Student: The target is the sensory transduction protein regX3: MKLNEEEKKIFEDFLSFLQLHPELKKWELSSEPVLSLPDLEIDPSQRLVRCNQKEVGLTAKEYSLLCLLTVNNGRVLTYSQIYEKVWGEALTINERGTIGYHVRNLRKKLYSADPHHPFIIESVREVGYRFQTTS

The starting binder is an antibody Fv: VH: QVQLVQSGAEVKKPGASVKVSCKASGYTFTDYPIHWVRQAPGQGLEWVGWIKPNRGYPFYAQKFRGRVTMTRDTSISTAYMELSRLRSDDTAVYYCARVLNPDTVPYFAYWGRGTLVTVSS VL: QAVLTQPPSVSGAPGQRVTISCTGSSSDDDPDIPFHWYQQLPGTAPKLLIYGNNKRASGVPDRFSGSKSGTSASLAITGLQAEDEADYYCQSHDLSRFSEVFGGGTQLTVL

The predicted pose of the binder on its target:
């Protein structure tokens, strides 16, 4: 499923809402939308990630990070934006180090699933991170 | 037997484009990514990018983004690399290479013989 | 951007052991990422020698071996022979840039 800018915002809000309210998943919507990008599927109803049709076991933080980055495909997200959305806090002493640790682990898990995945999680020096498809 | 047969040498002027082909045989073409690696005269190996043939998804090294396009034709098991806005420092032998195992980190067990591209005015 | 540093040249007499080093130097280096080695004879395409740090490719004699320590890798050639005179390249992976990286190459001379 490809999303325009407005649909990306709606989907991001939906994913962020589900991440912040795990209690709602107990009576879940069985026909939840699935984000489908080249060789990457994210199913928020099951918290399931597939890379090249292989399941990728992510931690809660890695999953939230991937969701946030993919719904903002092509846009640079700042360290502060990422930290606030994923950790739910505005400030920390070492937010860049914390984000970097989880990004590194996320990259390794995606690479292990498909070393030729047609997307990248890019570091934007001194700013933050960007998810980018290569097609 | 796996074979990668590349197109012949090319001589181009600065500003032109070149399209190198790599015809694969001896395996299921759509199952294995094809990488492109170049080597300027007297220099080392430089990775250019790859293409996954089944859906045609490419990935390009940052240095070449905006100038390189990788495509394929699955009906003839052939991968292509096109480099545009050529400069004299694009003079190199261009290799296609196939990964040994598409499910692990990429390393290249099979190589074409290379295509010399010479860019001179 | 990841860089793999190799010595420009090494030499050895027939029958001797030589080693070629390959050292990663980047803030993005990951010690779990493997190294691979290629031999390139003059006028030919590279040939895979070692993959996954220490596994020999099909048909490669056991006098070729690879090892890794942290972000550094080493190719060892024992029982050096005249036909080993070639250029040798290491290769690894830069996960942050999602790219393949080759070392600058090492010219081996057999004395």
């Amino acid at each position: 499923m490809k999303l325009n800018e407005e649909e990306k915002k709606i989907f991001e809000d939906f994913l962020s809402f589900l991440q912040l309210h795990p209690e709602l998943k107990k009576w879940e919507l069985s026909s939840e939308p699935v984000l489908s990008l080249p060789d990457l599927e994210i199913d928020p109803s099951q918290r399931l990630v597939r890379c090249n049709q292989k399941e990728v076991g992510l931690t809660a933080k890695e999953y939230s990070l991937l969701c946030l980055l993919t719904v903002n495909n092509g846009r640079v997200l700042t360290y502060s934006q990422i930290y606030e959305k994923v950790w739910g806090e505005a400030l920390t002493i070492n937010e860049r180090g914390t984000i970097g640790y989880h990004v590194r682990n996320l990259r390794k898990k995606l690479y292990s699933a498909d070393p030729h995945h047609p997307f990248i999680i890019e570091s934007v020096r001194e700013v933050g991170y960007r998810f980018q498809t290569t097609s | 037997q796996v074979q990668l047969v590349q197109s012949g040498a090319e001589v181009k002027k600065p500003g032109a484009s070149v399209k190198v082909s790599c015809k694969a045989s001896g395996y299921t073409f759509t199952d294995y990514p094809i990488h492109w690696v170049r080597q300027a005269p007297g220099q080392g190996l430089e990775w250019v990018g790859w293409i996954k043939p089944n859906r045609g998804y490419p990935f390009y090294a940052q240095k070449f983004r905006g100038r390189v396009t990788m495509t394929r034709d699955t009906s003839i098991s052939t991968a292509y690399m096109e480099l545009s806005r050529l400069r004299s420092d694009d003079t190199a032998v261009y290799y296609c290479a196939r990964v040994l195992n598409p499910d692990t980190v990429p390393y290249f067990a099979y190589w074409g013989r290379g295509t010399l591209v010479t860019v001179s005015s | 951007q990841a860089v793999l540093t190799q010595p420009p040249s090494v030499s050895g007499a027939p029958g001797q052991r030589v080693t070629i080093s390959c050292t990663g130097s980047s803030s993005d280096d990951d010690p779990d990422i493997p190294f691979h080695w290629y031999q390139q004879l003059p006028g030919t395409a590279p040939k895979l020698l070692i993959y996954g740090n220490n596994k020999r490719a099909s048909g490669v004699p056991d006098r070729f071996s690879g090892s890794k320590s942290g972000t550094s890798a080493s190719l060892a050639i024992t029982g050096l022979q005249a036909e080993d005179e070639a250029d040798y390249y290491c290769q690894s992976h830069d996960l942050s840039r999602f790219s393949e990286v080759f070392g600058g190459g090492t010219q081996l001379t057999v004395l």

Where do they meet?

Tutor: Every structure and effect here is computed, with no laboratory measurement behind it. Numbering runs sequentially along each chain, without an antibody scheme. Heavy-chain Pro33, His35, Trp50, Lys52 and Pro106 surround His116, in a target loop. On a target helix, Tyr111 meets both CDR3 loops, while Lys108 pairs with light-chain Asp30 and Asp32.

Student: What does light-chain Phe98→Glu do in the first round?

Tutor: It is predicted to improve binding, and becomes the running best. In CDR-L3, phenylalanine lies against target Tyr111, Pro115, His116, His117 and Ile120. Glutamate keeps Ile120, reaches target Arg107 and hydrogen-bonds to the backbone of target Ile121. Light-chain Asp30 also gains a salt bridge to target Arg104. An acidic group may suit this spot beside the basic helix.

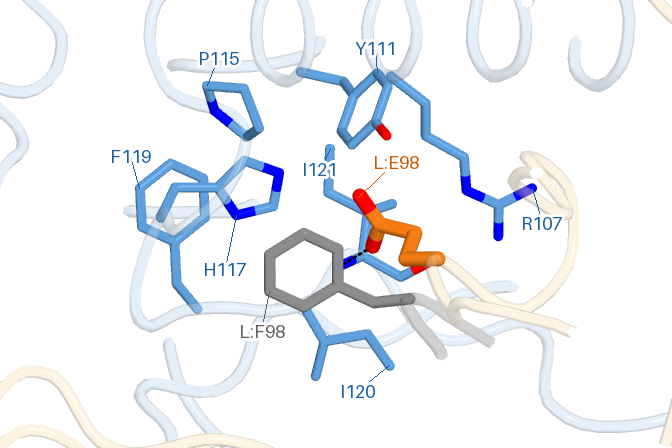
Light-chain Phe98→Glu, with the old side chain gray, the new one orange, and target residues including Arg107, Ile120 and Ile121 blue. These views use one predicted model apiece and draw its polar contacts as dashes; some don't hold up in repeat predictions, and the text doesn't count them.

Student: And heavy-chain Trp50→Gln?

Tutor: That variant is expected to be a weaker binder. The CDR-H2 tryptophan spans target His116, His117 and Pro118, whereas glutamine reaches only His116. It adds hydrogen bonds there, but they apparently cannot replace a broad ring covering the loop.

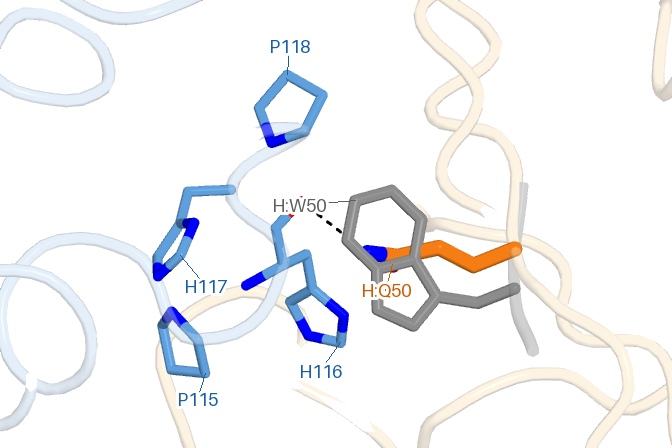
Heavy-chain Trp50→Gln beside target His116, His117 and Pro118.

Student: What about heavy-chain Pro106→Gly + light-chain Glu100→Leu?

Tutor: Together they are predicted to impair binding greatly, so neither is kept. The CDR-H3 proline touches target Tyr111 and His116, and the CDR-L3 glutamate hydrogen-bonds to Tyr111. Neither replacement holds a lasting contact. This round cannot say which loss matters more.

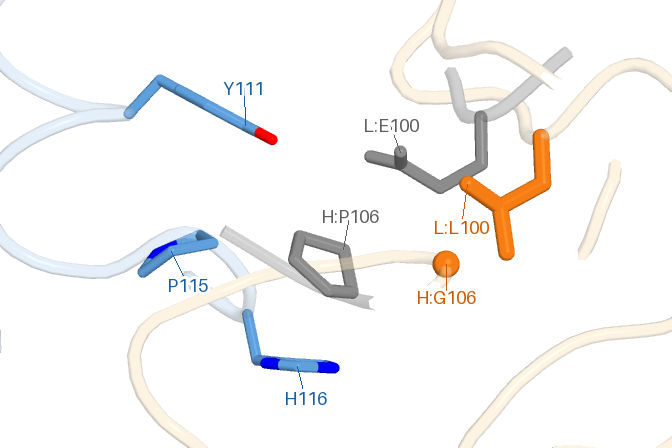
Heavy-chain Pro106→Gly + light-chain Glu100→Leu near target Tyr111, Pro115 and His116.

Student: How does heavy-chain Val105→Pro fare?

Tutor: It is expected to give a stronger binder, and joins light-chain Glu98 in the running best. Both valine and proline rest against target Tyr111. Elsewhere, the backbone of heavy-chain Pro102 gains a hydrogen bond to target His116 and light-chain Leu95 reaches Tyr111, though some other contacts lapse. Proline restricts the backbone, so it may hold CDR-H3 in a useful shape.

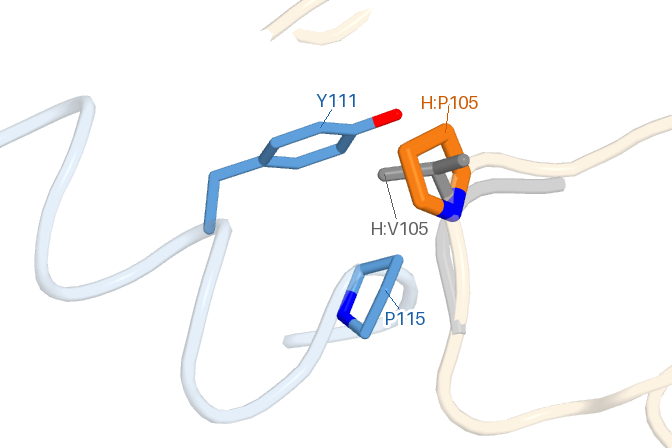
Heavy-chain Val105→Pro with target Tyr111 and Pro115.

Student: What happens with light-chain Glu98→Gly?

Tutor: Predicted binding is about the same, and glutamate stays. In the running best it hydrogen-bonds to target His117 and touches Ile120, while glycine only grazes Ile120. Those glutamate contacts seem dispensable, so the earlier gain may owe more to removing phenylalanine than to adding a charge.

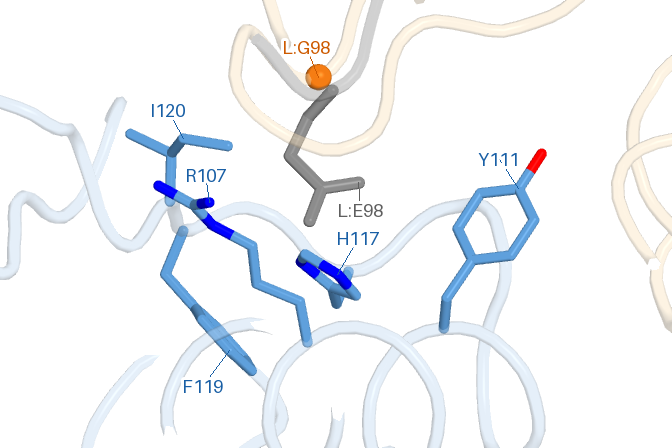
Light-chain Glu98→Gly near target Arg107, His117 and Ile120.

Student: And light-chain His93→Met + Glu100→Trp?

Tutor: This pair is expected to make a much weaker binder. Methionine keeps histidine's contact with target Tyr111, and tryptophan reaches target Pro115 from a position that has no stable contact in the running best. However, light-chain Glu98 loses its hold on target His117. The added bulk may shift CDR-L3, but neither mutation can be blamed alone.

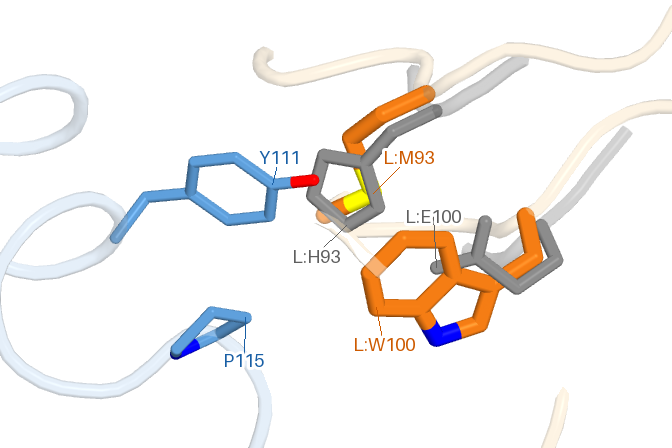
Light-chain His93→Met + Glu100→Trp beside target Tyr111 and Pro115.

Student: What does heavy-chain His35→Pro do?

Tutor: It is predicted to impair binding. The CDR-H1 histidine hydrogen-bonds to target His116, which proline's side chain cannot do. Heavy-chain Trp50 also loses target His117 and Pro118, and heavy-chain Lys52 loses its bond to the His116 backbone, suggesting a wider disturbance of the pocket.

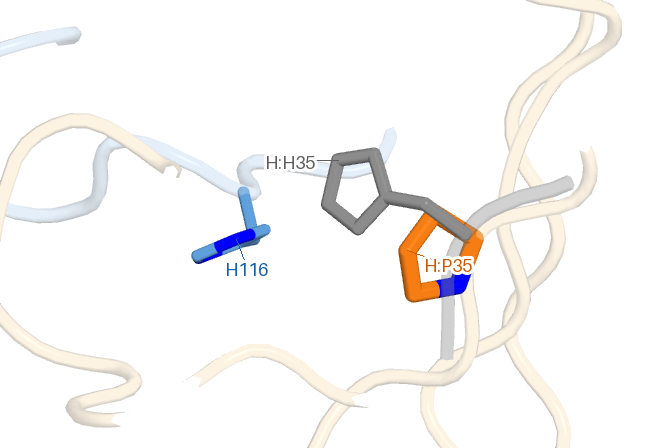
Heavy-chain His35→Pro with target His116.

Student: How about heavy-chain Lys52→Arg?

Tutor: The expected result is a weaker binder. Either residue at this CDR-H2 position forms salt bridges with target Asp39 and Asp114, touches target His116 and hydrogen-bonds to its backbone. The contacts do not explain the difference.

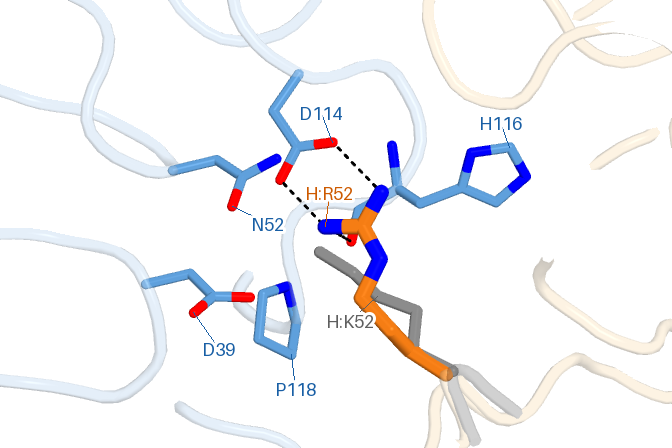
Heavy-chain Lys52→Arg among target Asp39, Asp114 and His116.

Student: And heavy-chain Pro33→Ala?

Tutor: This mutation is predicted to impair binding, leaving the running best unchanged. Alanine still touches target His116, as proline does, but the backbone bond from heavy-chain Pro102 to that histidine disappears. Proline may help shape CDR-H1, although the contacts give little firm explanation.

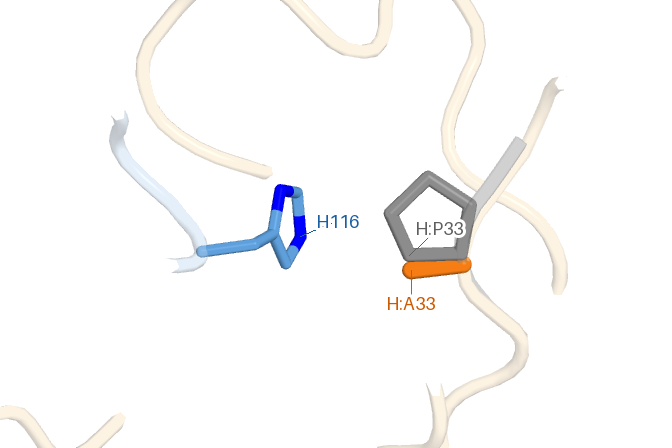
Heavy-chain Pro33→Ala beside target His116.

Student: What comes of heavy-chain Pro58→Thr + Tyr107→Ala?

Tutor: The pair is predicted to improve binding, and both enter the running best. In CDR-H2, threonine keeps the backbone hydrogen bond to target Thr134 but drops proline's contact with target Ser135. In CDR-H3, neither tyrosine nor alanine steadily touches the target. The contacts do not account for the gain, and neither mutation can take sole credit. The heavy-chain Pro102 bond disappears here too, so it seems inessential.

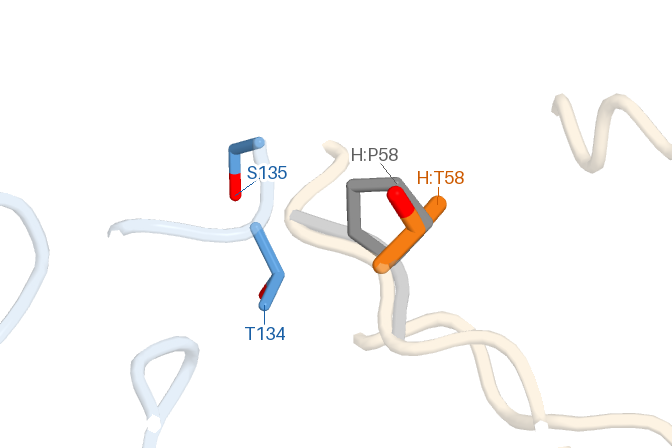
Heavy-chain Pro58→Thr with target Thr134 and Ser135.

Student: What about light-chain His93→Glu?

Tutor: It is expected to be a far weaker binder. The CDR-L3 histidine lies against target Tyr111, but the variant cannot be placed reliably on the target, so its contacts are unknown. Possibly a negative charge is a poor substitute for a ring beside that tyrosine.

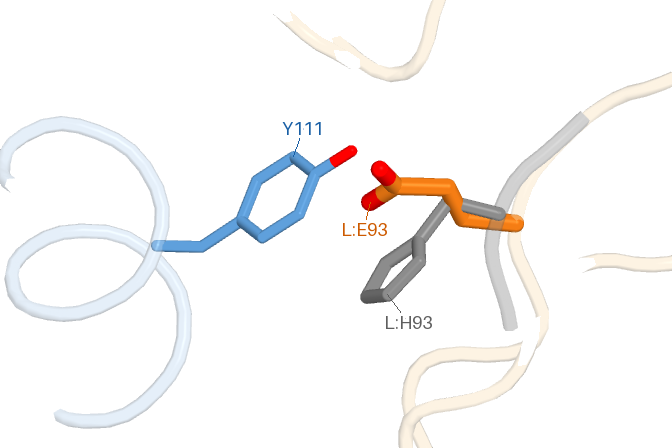
Light-chain His93→Glu, overlaid on the earlier design's pose, beside target Tyr111.

Student: And heavy-chain Pro106→His?

Tutor: That is predicted to impair binding severely. Proline touches only target His116 here, while histidine also reaches target Tyr111 and Pro115, hydrogen-bonding to both. Yet heavy-chain Asp103 loses its salt bridge to target Lys54, and heavy-chain Pro105 leaves Tyr111. The larger residue seems to gain its contacts by displacing the rest of CDR-H3.

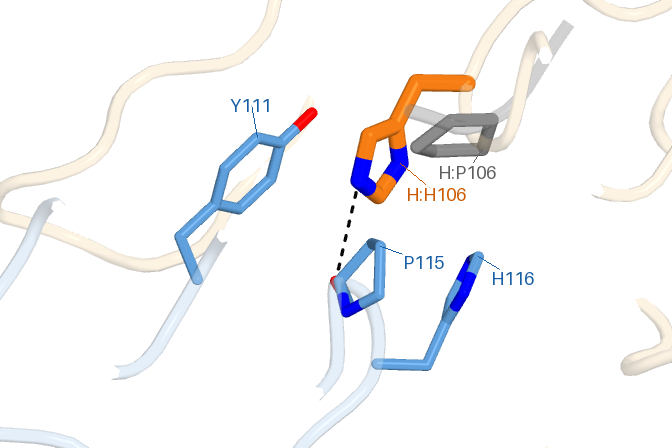
Heavy-chain Pro106→His near target Tyr111, Pro115 and His116.

Student: What does heavy-chain Pro106→Phe do?

Tutor: It is expected to give a weaker binder than the running best, though the drop is smaller than with histidine. Its ring also extends beyond target His116 to Tyr111 and Pro115, and the same heavy-chain Asp103 and Pro105 contacts vanish. That shared pattern suggests there is too little room for an aromatic ring.

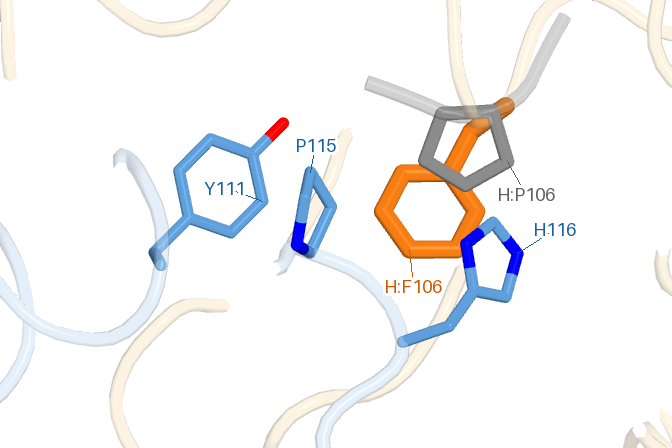
Heavy-chain Pro106→Phe with target Tyr111, Pro115 and His116.

Student: How does heavy-chain Lys52→Thr fare?

Tutor: It is predicted to impair binding greatly. Short, neutral threonine only brushes target His116, losing lysine's bond to that backbone and its salt bridges to target Asp39 and Asp114. Arginine keeps these and costs less, so charge and reach probably matter most, with lysine's shape perhaps fitting better.

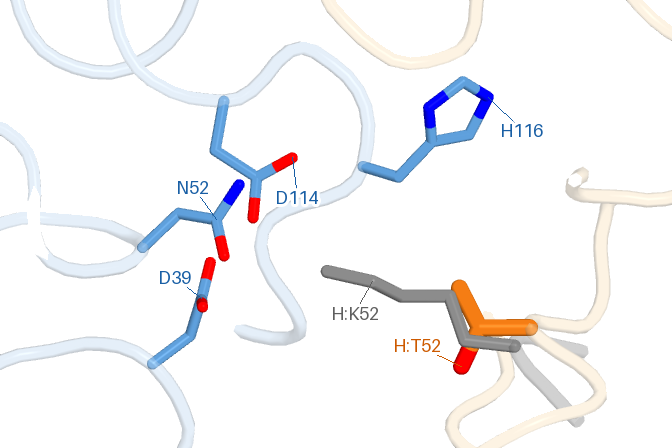
Heavy-chain Lys52→Thr among target Asp39, Asp114 and His116.

Student: And heavy-chain Pro106→Gly by itself?

Tutor: Predicted binding is essentially unchanged, and proline stays. Glycine gives up the contact with target His116 and just skims Tyr111, so this position seems to tolerate shrinking better than growing. That points toward light-chain Glu100→Leu, or the combination, as the trouble in the third round, although the surrounding design has since changed.

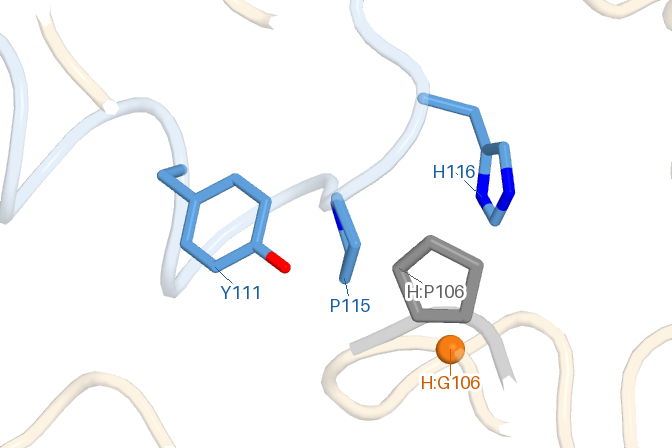
Heavy-chain Pro106→Gly beside target Tyr111, Pro115 and His116.

Student: Which design is best overall?

Tutor: The one carrying light-chain Phe98→Glu with heavy-chain Pro58→Thr + Val105→Pro + Tyr107→Ala. It is expected to be a much stronger binder than the start, and its interface is modelled with confidence. Its sequence is: VH: QVQLVQSGAEVKKPGASVKVSCKASGYTFTDYPIHWVRQAPGQGLEWVGWIKPNRGYTFYAQKFRGRVTMTRDTSISTAYMELSRLRSDDTAVYYCARVLNPDTPPAFAYWGRGTLVTVSS VL: QAVLTQPPSVSGAPGQRVTISCTGSSSDDDPDIPFHWYQQLPGTAPKLLIYGNNKRASGVPDRFSGSKSGTSASLAITGLQAEDEADYYCQSHDLSRESEVFGGGTQLTVL

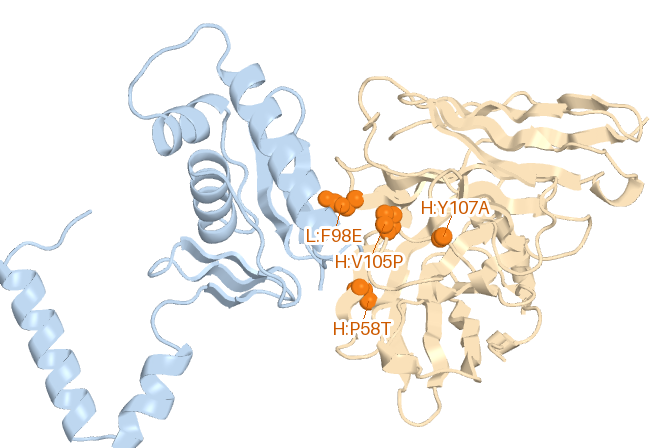
The whole final complex, with the target pale blue, the binder pale orange and the side chains that differ from the start as orange spheres.

Student: So what does this target want from a binder?

Tutor: The predictions favor a close-fitting heavy-chain pocket around target His116: Pro33 lining it, His35 supplying a hydrogen bond, Trp50 covering the loop and Lys52 reaching target Asp39 and Asp114. Against target Tyr111, they favor heavy-chain Pro105 and light-chain His93. Heavy-chain position 106 does best with something compact, either proline or glycine, and light-chain position 98 with glutamate or glycine in place of phenylalanine.

The best design also pairs light-chain Asp30 and Asp32 with target Arg104 and Lys108, and heavy-chain Asp103 with target Lys54, though no mutation tests those aspartates directly.

The predictions argue against replacing heavy-chain Lys52, even with arginine, putting an aromatic ring at heavy-chain 106, or placing an acid at light-chain 93. Hydrophobic residues at light-chain 100 are suspect, but appear only in paired mutations. Throughout, the predictions favor preserving the fit around target His116 and Tyr111 over adding contacts at a neighbor's expense.